Mutations in an antibody Fv against Cx9C motif-containing protein 4

The target was mitochondrial Cx9C motif-containing protein 4 from Scleractinia, possibly a single domain of it: MSGSKRLPCQKEACAIQKCLQEYSYQEDRCQDVIEAMKKCCFRNSAINTDLCLGFKKEFEQWKVANSEK

The starting Fv, with its heavy and light chains each numbered sequentially: VH: EVQLLESGGGLVQPGGSLRLSCAASGFTFVHLRMSWVRQAPGKGLELVSDILSIFVNYATYYSDSVKDRFTISRDDSKNTLYLQMNSLRAEDTAVYYCTVRSKKGGLYWGQGTLVTVSS VL: DIQLTQSPSSLSASVGDRVTITCRASQSVYKNGYNYVHWYQQKPGKAPKLLIYRASNLESGVPSRFSGSGSGTDFTLTISSLQPEDFATYYCQHNLALHFTFGGGTKVEIK

Computed backbone of the complex, before any changes:
């Protein structure tokens, strides 16, 4: 949460960190905060940041599916 | 469907190096723990190394038998896991499996890549 | 670290037999409503395959003759009617702690 410069989606990333620490790094218990991070990363300005690079392939699939609707 | 495909195994002399790669597809794994697990011929399964997600600063674990010789890394933009193996020894001979911890908690496994260290 | 002890280390059985394999953890693997023990089948020359996740949940595509039970420290994998393709080595695994471990394996052989 704190730092000298706020990165895109940093709030959502901190929520994931807190959730993982609380649940002994069991990712299955943290799906809600992980989904929130994904949605944040899907904003175009955030997708190429380090925190969001792992969602990039899914983002491209999401763009195709939603561009036709 | 989860797919993990290891590559980079082979025959190497003691003291040599190899770099293993694991291409992952069929899921989003940026938030998931990834691991290398090995199995020496006729032996059980041994955790070699873990790497956690960017959300916990890519924290890593190495078994005592490989510390300071092996380096785990991941590239989330390519969905790829790596293992750099240096100073290889005969006891490192094994099939090396790429694994990912699923969101349900169990491991999904690649097919494995054989590393043989012999003179 | 949580150690897993499997019993037996090997067994011989006939097609149609009920087979029971146990896994005992040195500490509880129960947390927040789940038991973080998983079971894998490994055939010679093949990678391990997930059978049961979180103690009792059957992975998709796994035959219903496989079941898991137990809680806390004591877990059981059961094959209700052994088939020829079930001759393999079975491993339990926990991943509650930061570093996971495997049981020593149970080899199921033809009698």
């Amino acid at each position: 949460m704190s730092g000298s410069k706020r990165l895109p989606c940093q709030k959502e990333a901190c929520a994931i960190q807190k959730c993982l620490q609380e649940y002994s790094y069991q990712e299955d218990r943290c799906q809600d905060v992980i989904e929130a991070m994904k949605k944040c990363c899907f904003r175009n300005s955030a997708i190429n940041t380090d925190l969001c690079l792992g969602f990039k392939k899914e983002f491209e699939q999401w763009k195709v599916a939603n561009s036709e609707k | 469907e989860v797919q993990l495909l290891e590559s980079g195994g082979g025959l190497v002399q003691p003291g040599g190096s190899l770099r293993l790669s694991c291409a992952a597809s069929g899921f989003t794994f940026v938030h998931l723990r990834m691991s290398w697990v090995r199995q020496a011929p006729g032996k059980g399964l041994e955790l070699v190394s873990d790497i956690l997600s960017i959300f916990v600063n890519y924290a890593t674990y190495y078994s005592d038998s490989v510390k300071d010789r092996f380096t785990i890394s991941r590239d989330d933009s390519k969905n790829t896991l790596y293992l750099q193996m240096n100073s290889l020894r005969a006891e490192d001979t094994a099939v090396y499996y790429c694994t990912v911890r699923s969101k349900k908690g169990g491991l999904y496994w690649g097919q494995g890549t054989l590393v043989t260290v012999s003179s | 670290d949580i150690q897993l002890t499997q019993s037996p280390s090997s067994l011989s059985a006939s097609v149609g037999d009920r087979v029971t394999i146990t896994c005992r953890a040195s500490q509880s693997v129960y947390k927040n409503g789940y038991n973080y023990v998983h079971w894998y089948q490994q055939k010679p020359g093949k990678a391990p395959k997930l059978l049961i996740y979180r103690a009792s949940n059957l992975e998709s595509g796994v035959p219903s003759r496989f079941s898991g039970s137990g809680s806390g420290t004591d877990f059981t994998l059961t094959i209700s009617s052994l088939q020829p393709e079930d001759f393999a080595t079975y491993y339990c695994q926990h991943n509650l702690a930061l570093h996971f471990t495997f049981g020593g394996g149970t080899k199921v052989e033809i009698k």

All the structures and binding outcomes here were predicted from models of the complex, and none was measured.

1. The first mutant had lysine in place of heavy Thr28, in CDR-H1. The threonine lay against target Phe55 and hydrogen-bonded to target Glu58. I'd call this mutation neutral for predicted binding, and the starting design remained the parent. The lysine found no lasting partner, even with a glutamate nearby. Since the threonine's contacts went at no apparent cost, they probably contributed little.

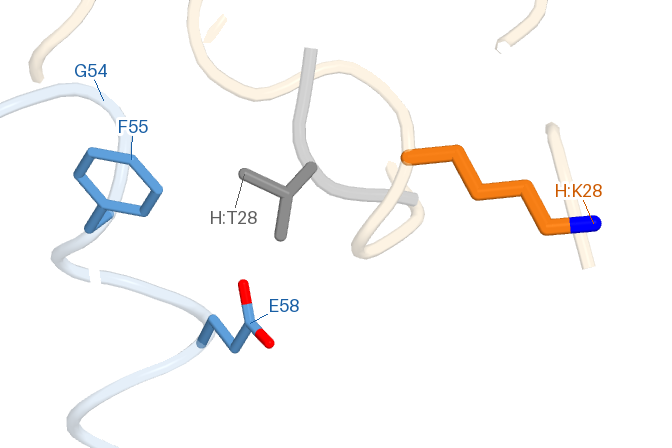
Lysine in place of heavy Thr28 near target Gly54, Phe55 and Glu58, with the old side chain in gray, the new one in orange and the target's residues in blue. In every panel, a dashed line is a polar contact in that particular model; the text counts only contacts that most of the models share.

2. Next came leucine in place of light Tyr36, in CDR-L1, where the tyrosine rested on target Gln26 and hydrogen-bonded to target Asp28. In the model, this appeared to impair binding, so the parent stayed. Leucine still reached Gln26 but could not bond to Asp28. Heavy Arg101 and light Asn95 also lost their hydrogen bonds to Gln26, and new heavy-chain contacts did not make up for it. The flat ring may have helped hold that glutamine among its partners.

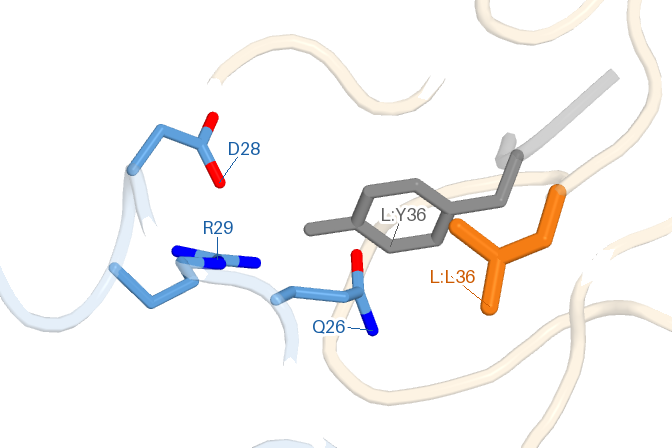
Leucine in place of light Tyr36, with target Gln26, Asp28 and Arg29.

3. This mutant carried histidine in place of light Asn32, also in CDR-L1. The asparagine touched target Tyr23 and made a backbone hydrogen bond with target Arg29. Against the parent, predicted binding was stronger, and the mutant became the new parent. Histidine kept those contacts and added a hydrogen bond to target Ser24, plausibly because its ring held a polar nitrogen farther out. Elsewhere, heavy Thr28 let go of the target, while heavy Phe27 met target Glu58 and Gln61.

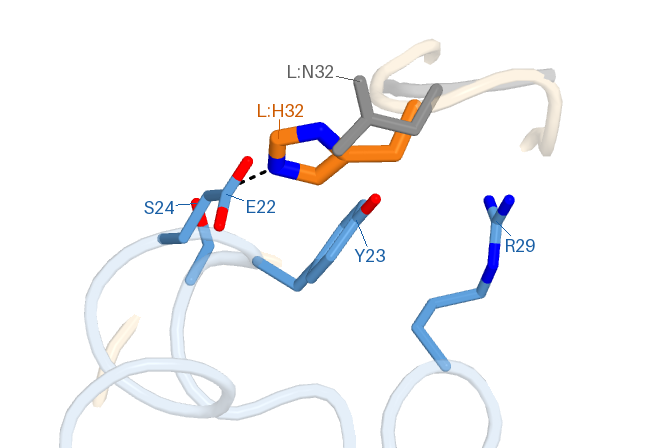
Histidine in place of light Asn32, with target Glu22, Tyr23, Ser24 and Arg29.

4. Here tyrosine in place of heavy Phe27 came together with phenylalanine in place of light Tyr36. In this parent, the former lay against target Glu58 and Gln61, and the latter only against target Gln26. The mutant was predicted to bind about as tightly as the parent, which was retained. Heavy Tyr27 made no consistent contact, and heavy Thr28 returned to the target. Light Phe36 stayed on Gln26. Set beside the leucine result, this suggested that the ring at light 36 mattered more than the hydroxyl.

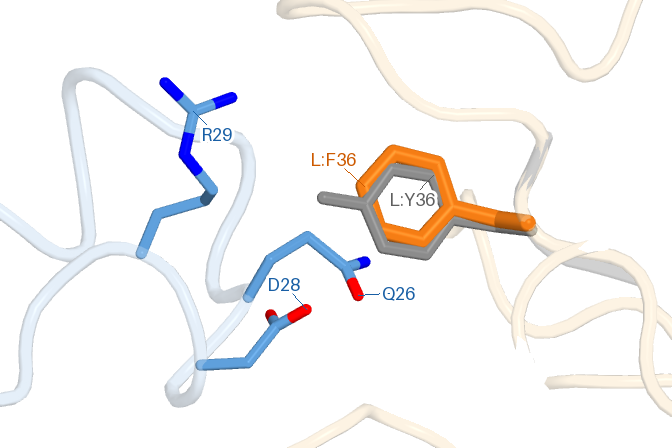
Phenylalanine in place of light Tyr36, with target Gln26, Asp28 and Arg29.

5. We then had arginine in place of light Tyr34, in CDR-L1, and glycine in place of light Ala97, in CDR-L3. The tyrosine leaned on target Arg29, and the alanine had no regular partner. With both applied, the hold on the target was expected to strengthen, and this became the parent. The arginine formed a salt bridge with target Asp28, despite sitting near the like charge of Arg29, and light Tyr36 regained its bond to Asp28. The glycine only grazed target residues 24 to 26. The salt bridge was an attractive explanation, but glycine might also have relaxed its loop.

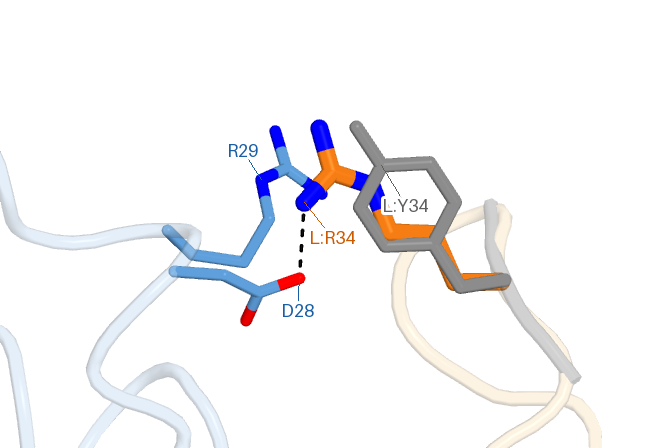
Arginine in place of light Tyr34, with target Asp28 and Arg29.

6. This mutant combined valine in place of heavy Ile54, in CDR-H2, with aspartate in place of light Gly97. The isoleucine sat against target Leu51, and the glycine skimmed target Ser24, Tyr25 and Gln26. I'd call the pair a loser for predicted binding, and neither was kept. Both new residues lacked a stable target contact. Valine was probably too short to reach Leu51, and aspartate brought a charge with no partner on the target. Either could have been responsible.

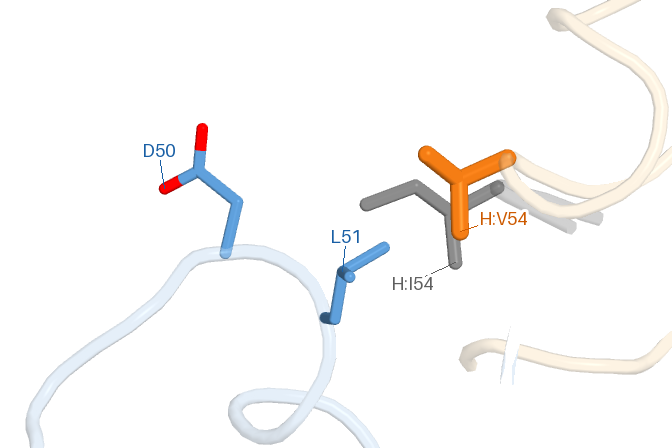
Valine in place of heavy Ile54, with target Asp50 and Leu51.

7. Lysine in place of heavy Leu32, in CDR-H1, changed a residue that only brushed target Glu27. As modeled, it appeared to weaken binding, and the parent stood. The lysine did form a salt bridge with Glu27, but heavy Arg101 lost its own bridge to that glutamate, and heavy Val56 came off target Leu20. The new ion pair may simply have displaced a better one.

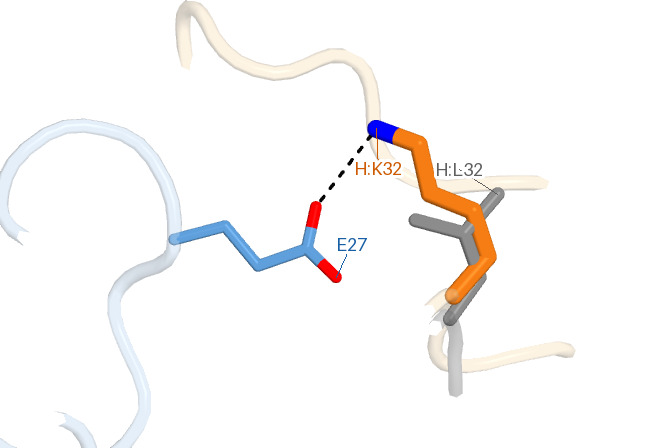
Lysine in place of heavy Leu32, with target Glu27.

8. Glutamine in place of light Lys31 was paired with lysine in place of light Tyr36. Lys31 had only marginal contact with target Ser24, while Tyr36 lay against target Gln26 and Asp28 and hydrogen-bonded to the latter. Compared with the parent, predicted binding was far weaker, and both were dropped. The new contacts looked appealing: the glutamine bonded to Ser24, and the lysine bonded to Gln26 and bridged to Asp28. However, light His32 lost its bond to Ser24, and light Arg34 no longer nestled against Asp28. Competition for partners and loss of the ring were both plausible causes, and the mutations were not separated.

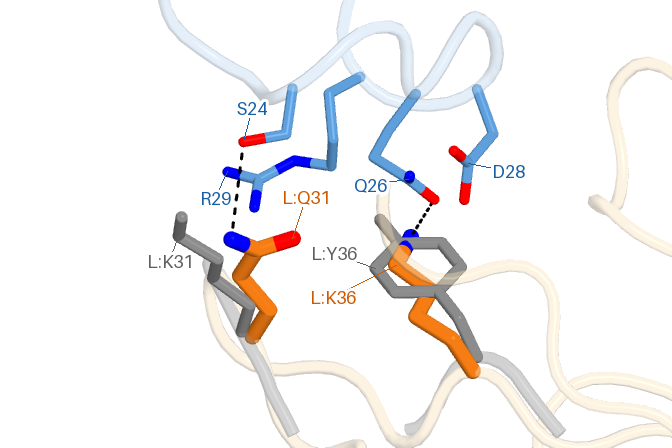
Lysine in place of light Tyr36 and glutamine in place of light Lys31, with target Ser24, Gln26, Asp28 and Arg29.

9. The next mutant had leucine in place of heavy Ile54 and tyrosine back in place of light Arg34. The isoleucine touched target Leu51, and the arginine lay along target Asp28 and Arg29, bridging to the aspartate. This variant was computed to bind less tightly than the parent and was set aside. Leucine preserved the Leu51 contact. Tyrosine touched both of the arginine's neighbors but offered no charge, and light Tyr36 lost hold of Asp28. That supported a role for the salt bridge, although leucine's different shape could also have cost something.

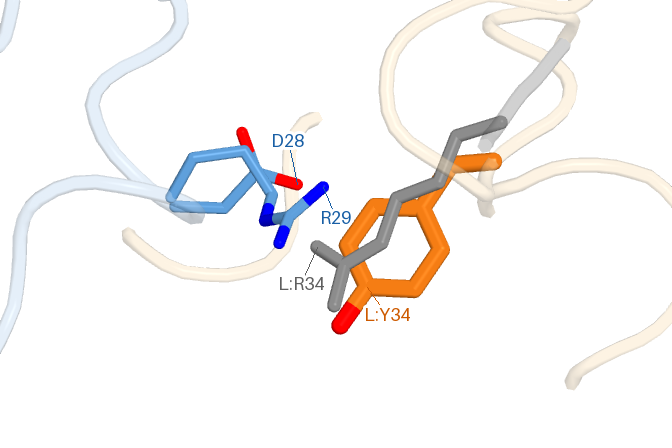
Tyrosine in place of light Arg34, with target Asp28 and Arg29.

10. Glutamine in place of heavy Val56, in CDR-H2, altered a side chain that rested on target Leu20 and Tyr25. With this mutation, the interaction was expected to weaken, so valine stayed. Glutamine kept those contacts and added a hydrogen bond to the backbone of target Gln17. Presumably that bond did not repay the cost of moving a polar amide out of water and onto a hydrophobic patch.

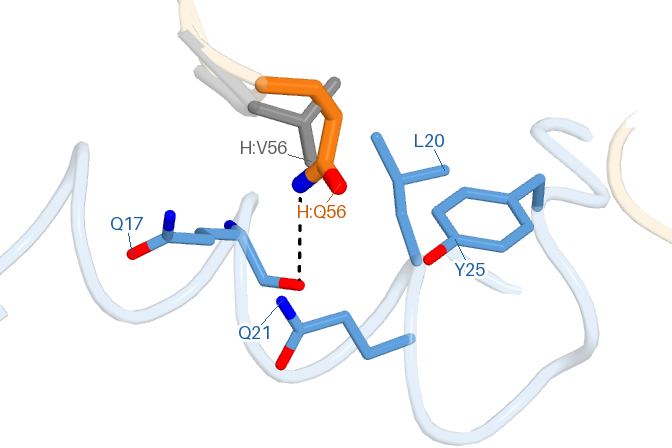
Glutamine in place of heavy Val56, with target Gln17, Leu20, Gln21 and Tyr25.

11. Asparagine then went back in place of light His32, which touched target Tyr23, bonded to target Ser24 and made a backbone hydrogen bond with target Arg29. I'd call this reversal a loser for predicted binding, and histidine was retained. Only the Ser24 bond disappeared. Histidine had now been favored on its own in two different parents, probably through that bond or the fit of its ring.

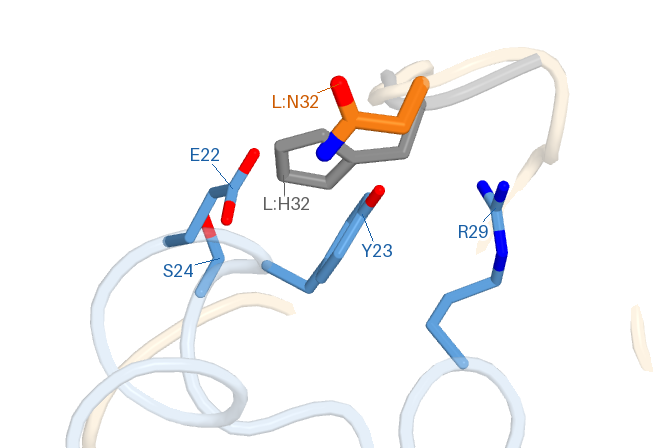
Asparagine in place of light His32, with target Glu22, Tyr23, Ser24 and Arg29.

12. In CDR-H1, threonine in place of heavy His31 came with lysine in place of heavy Arg33. The histidine touched target Ile34, and the arginine only just reached target Tyr25 and Glu27. The modeled pair appeared to enhance binding, and the mutant became the parent. Threonine contacted both Ile34 and target Phe55, lysine made a backbone hydrogen bond with Glu27, and heavy Leu32 settled against that glutamate. Heavy Arg101 gave up a bond to target Gln26. The smaller side chains may have let the loop seat more closely, but neither could be credited alone.

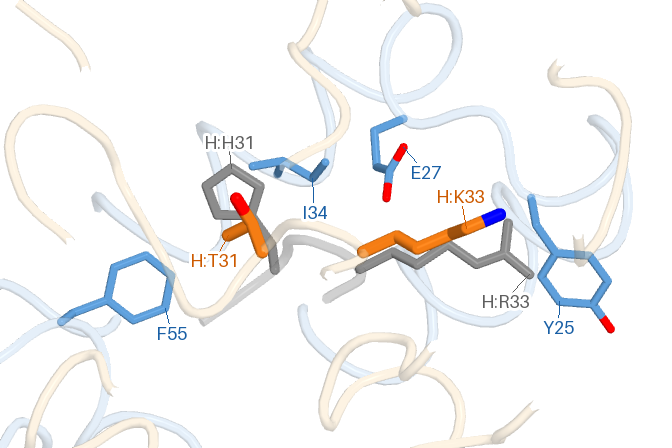
Threonine in place of heavy His31 and lysine in place of heavy Arg33, with target Tyr25, Glu27, Ile34 and Phe55.

13. Lysine in place of heavy Leu32 returned, now with leucine in place of heavy Val56. The old residues lay against target Glu27 and against target Leu20 and Tyr25, respectively. Relative to the parent, predicted binding was equivalent, and nothing was carried forward. Lysine again bridged to Glu27, this time without displacing heavy Arg101, and leucine extended its reach to target Gln17. Meanwhile, heavy Leu52 left Tyr25 and light His32 lost its bond to target Ser24. Gains and losses may have canceled, though the changed parent could also explain why lysine was tolerated.

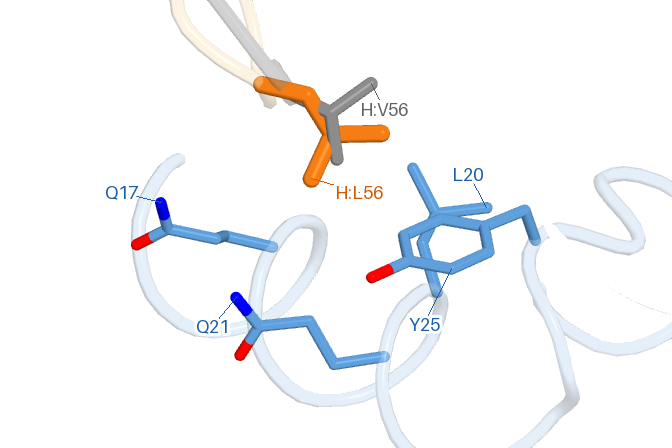
Leucine in place of heavy Val56, with target Gln17, Leu20, Gln21 and Tyr25.

14. This mutant had alanine in place of heavy Val30 and asparagine in place of heavy Leu32. The valine covered target Gly54 and Phe55, and the leucine adjoined target Glu27. It was predicted to bind about as tightly as the parent, which stayed. Alanine kept only Gly54, and asparagine hardly reached Glu27. Heavy Val56 lost target Leu20, light His32 its bond to target Ser24, and light Arg54 its bridge to target Asp28. The contacts did not explain why so much loss was tolerated.

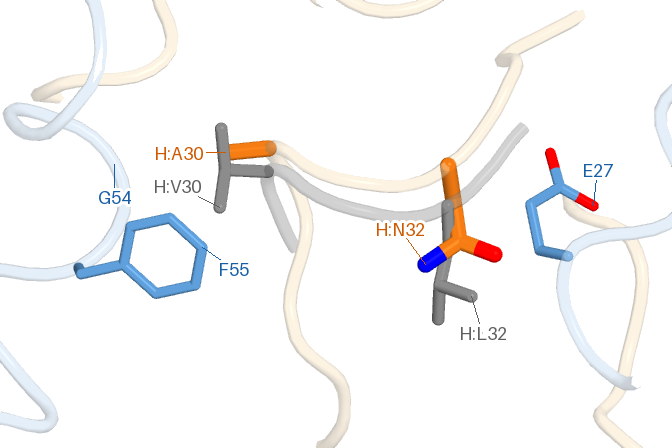
Alanine in place of heavy Val30 and asparagine in place of heavy Leu32, with target Glu27, Gly54 and Phe55.

15. Serine in place of heavy Leu32 was combined with valine in place of heavy Leu52, in CDR-H2. These leucines lay against target Glu27 and Tyr25, respectively. With both applied, binding was expected to weaken greatly, and the parent was kept. Serine made only glancing contact with Glu27, and valine fell short of Tyr25. Each contact had faded in an earlier mutant without net harm, so the size of the drop was not explained. Shortening both side chains together might have left the loops poorly supported.

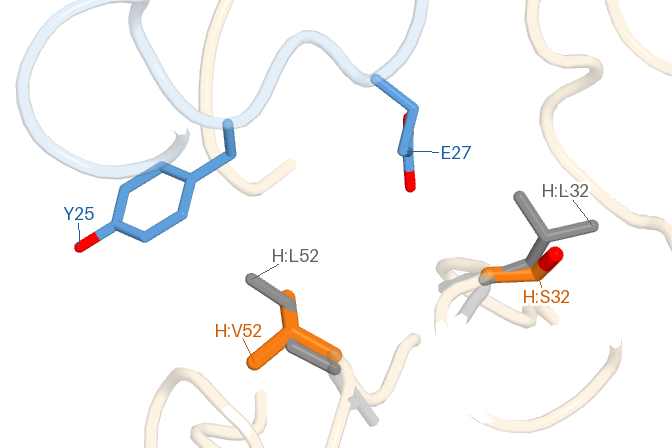
Serine in place of heavy Leu32 and valine in place of heavy Leu52, with target Tyr25 and Glu27.

The best design overall was mutant 12, carrying heavy Thr31 and Lys33 and light His32, Arg34 and Gly97: VH: EVQLLESGGGLVQPGGSLRLSCAASGFTFVTLKMSWVRQAPGKGLELVSDILSIFVNYATYYSDSVKDRFTISRDDSKNTLYLQMNSLRAEDTAVYYCTVRSKKGGLYWGQGTLVTVSS VL: DIQLTQSPSSLSASVGDRVTITCRASQSVYKHGRNYVHWYQQKPGKAPKLLIYRASNLESGVPSRFSGSGSGTDFTLTISSLQPEDFATYYCQHNLGLHFTFGGGTKVEIK

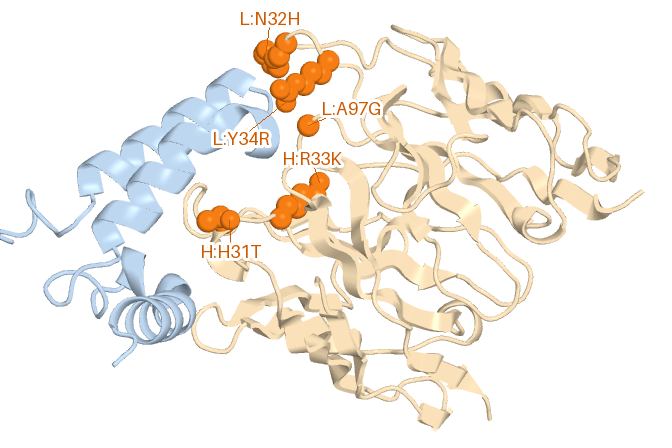
The whole final complex, with the target in pale blue, the binder in pale orange and the side chains that differ from the start as orange spheres.

This design was predicted to bind far better than the starting Fv, with moderate confidence in the modeled interface. Much of that interface centered on target residues 22 to 29. There the predictions favored histidine at light 32, beside target Tyr23 and Ser24, and an aromatic ring at light 36, against target Gln26. They also favored designs that met the acidic residues with positive charge: light Arg34 and Arg54 at target Asp28, and heavy Arg101 at target Glu27.

On the target's hydrophobic surfaces, the favored designs kept nonpolar side chains with enough reach. Heavy Leu52 and light Leu98 met target Tyr25, heavy Val56 met target Leu20 and Tyr25, and heavy Ile54 met target Leu51. Heavy Phe55, which was never varied, lay against target Ala13, Ile16, Met37 and Phe55. In CDR-H1, compact Thr31 by target Ile34 and Phe55 was favored as a pair with Lys33.

The predictions argued against removing the ring at light 36, putting a polar amide at heavy 56, shortening heavy 32 and 52 together, and adding polar or charged groups that competed for an already engaged partner. Against this target, a new hydrogen bond or salt bridge seemed to help only when it also suited its surroundings.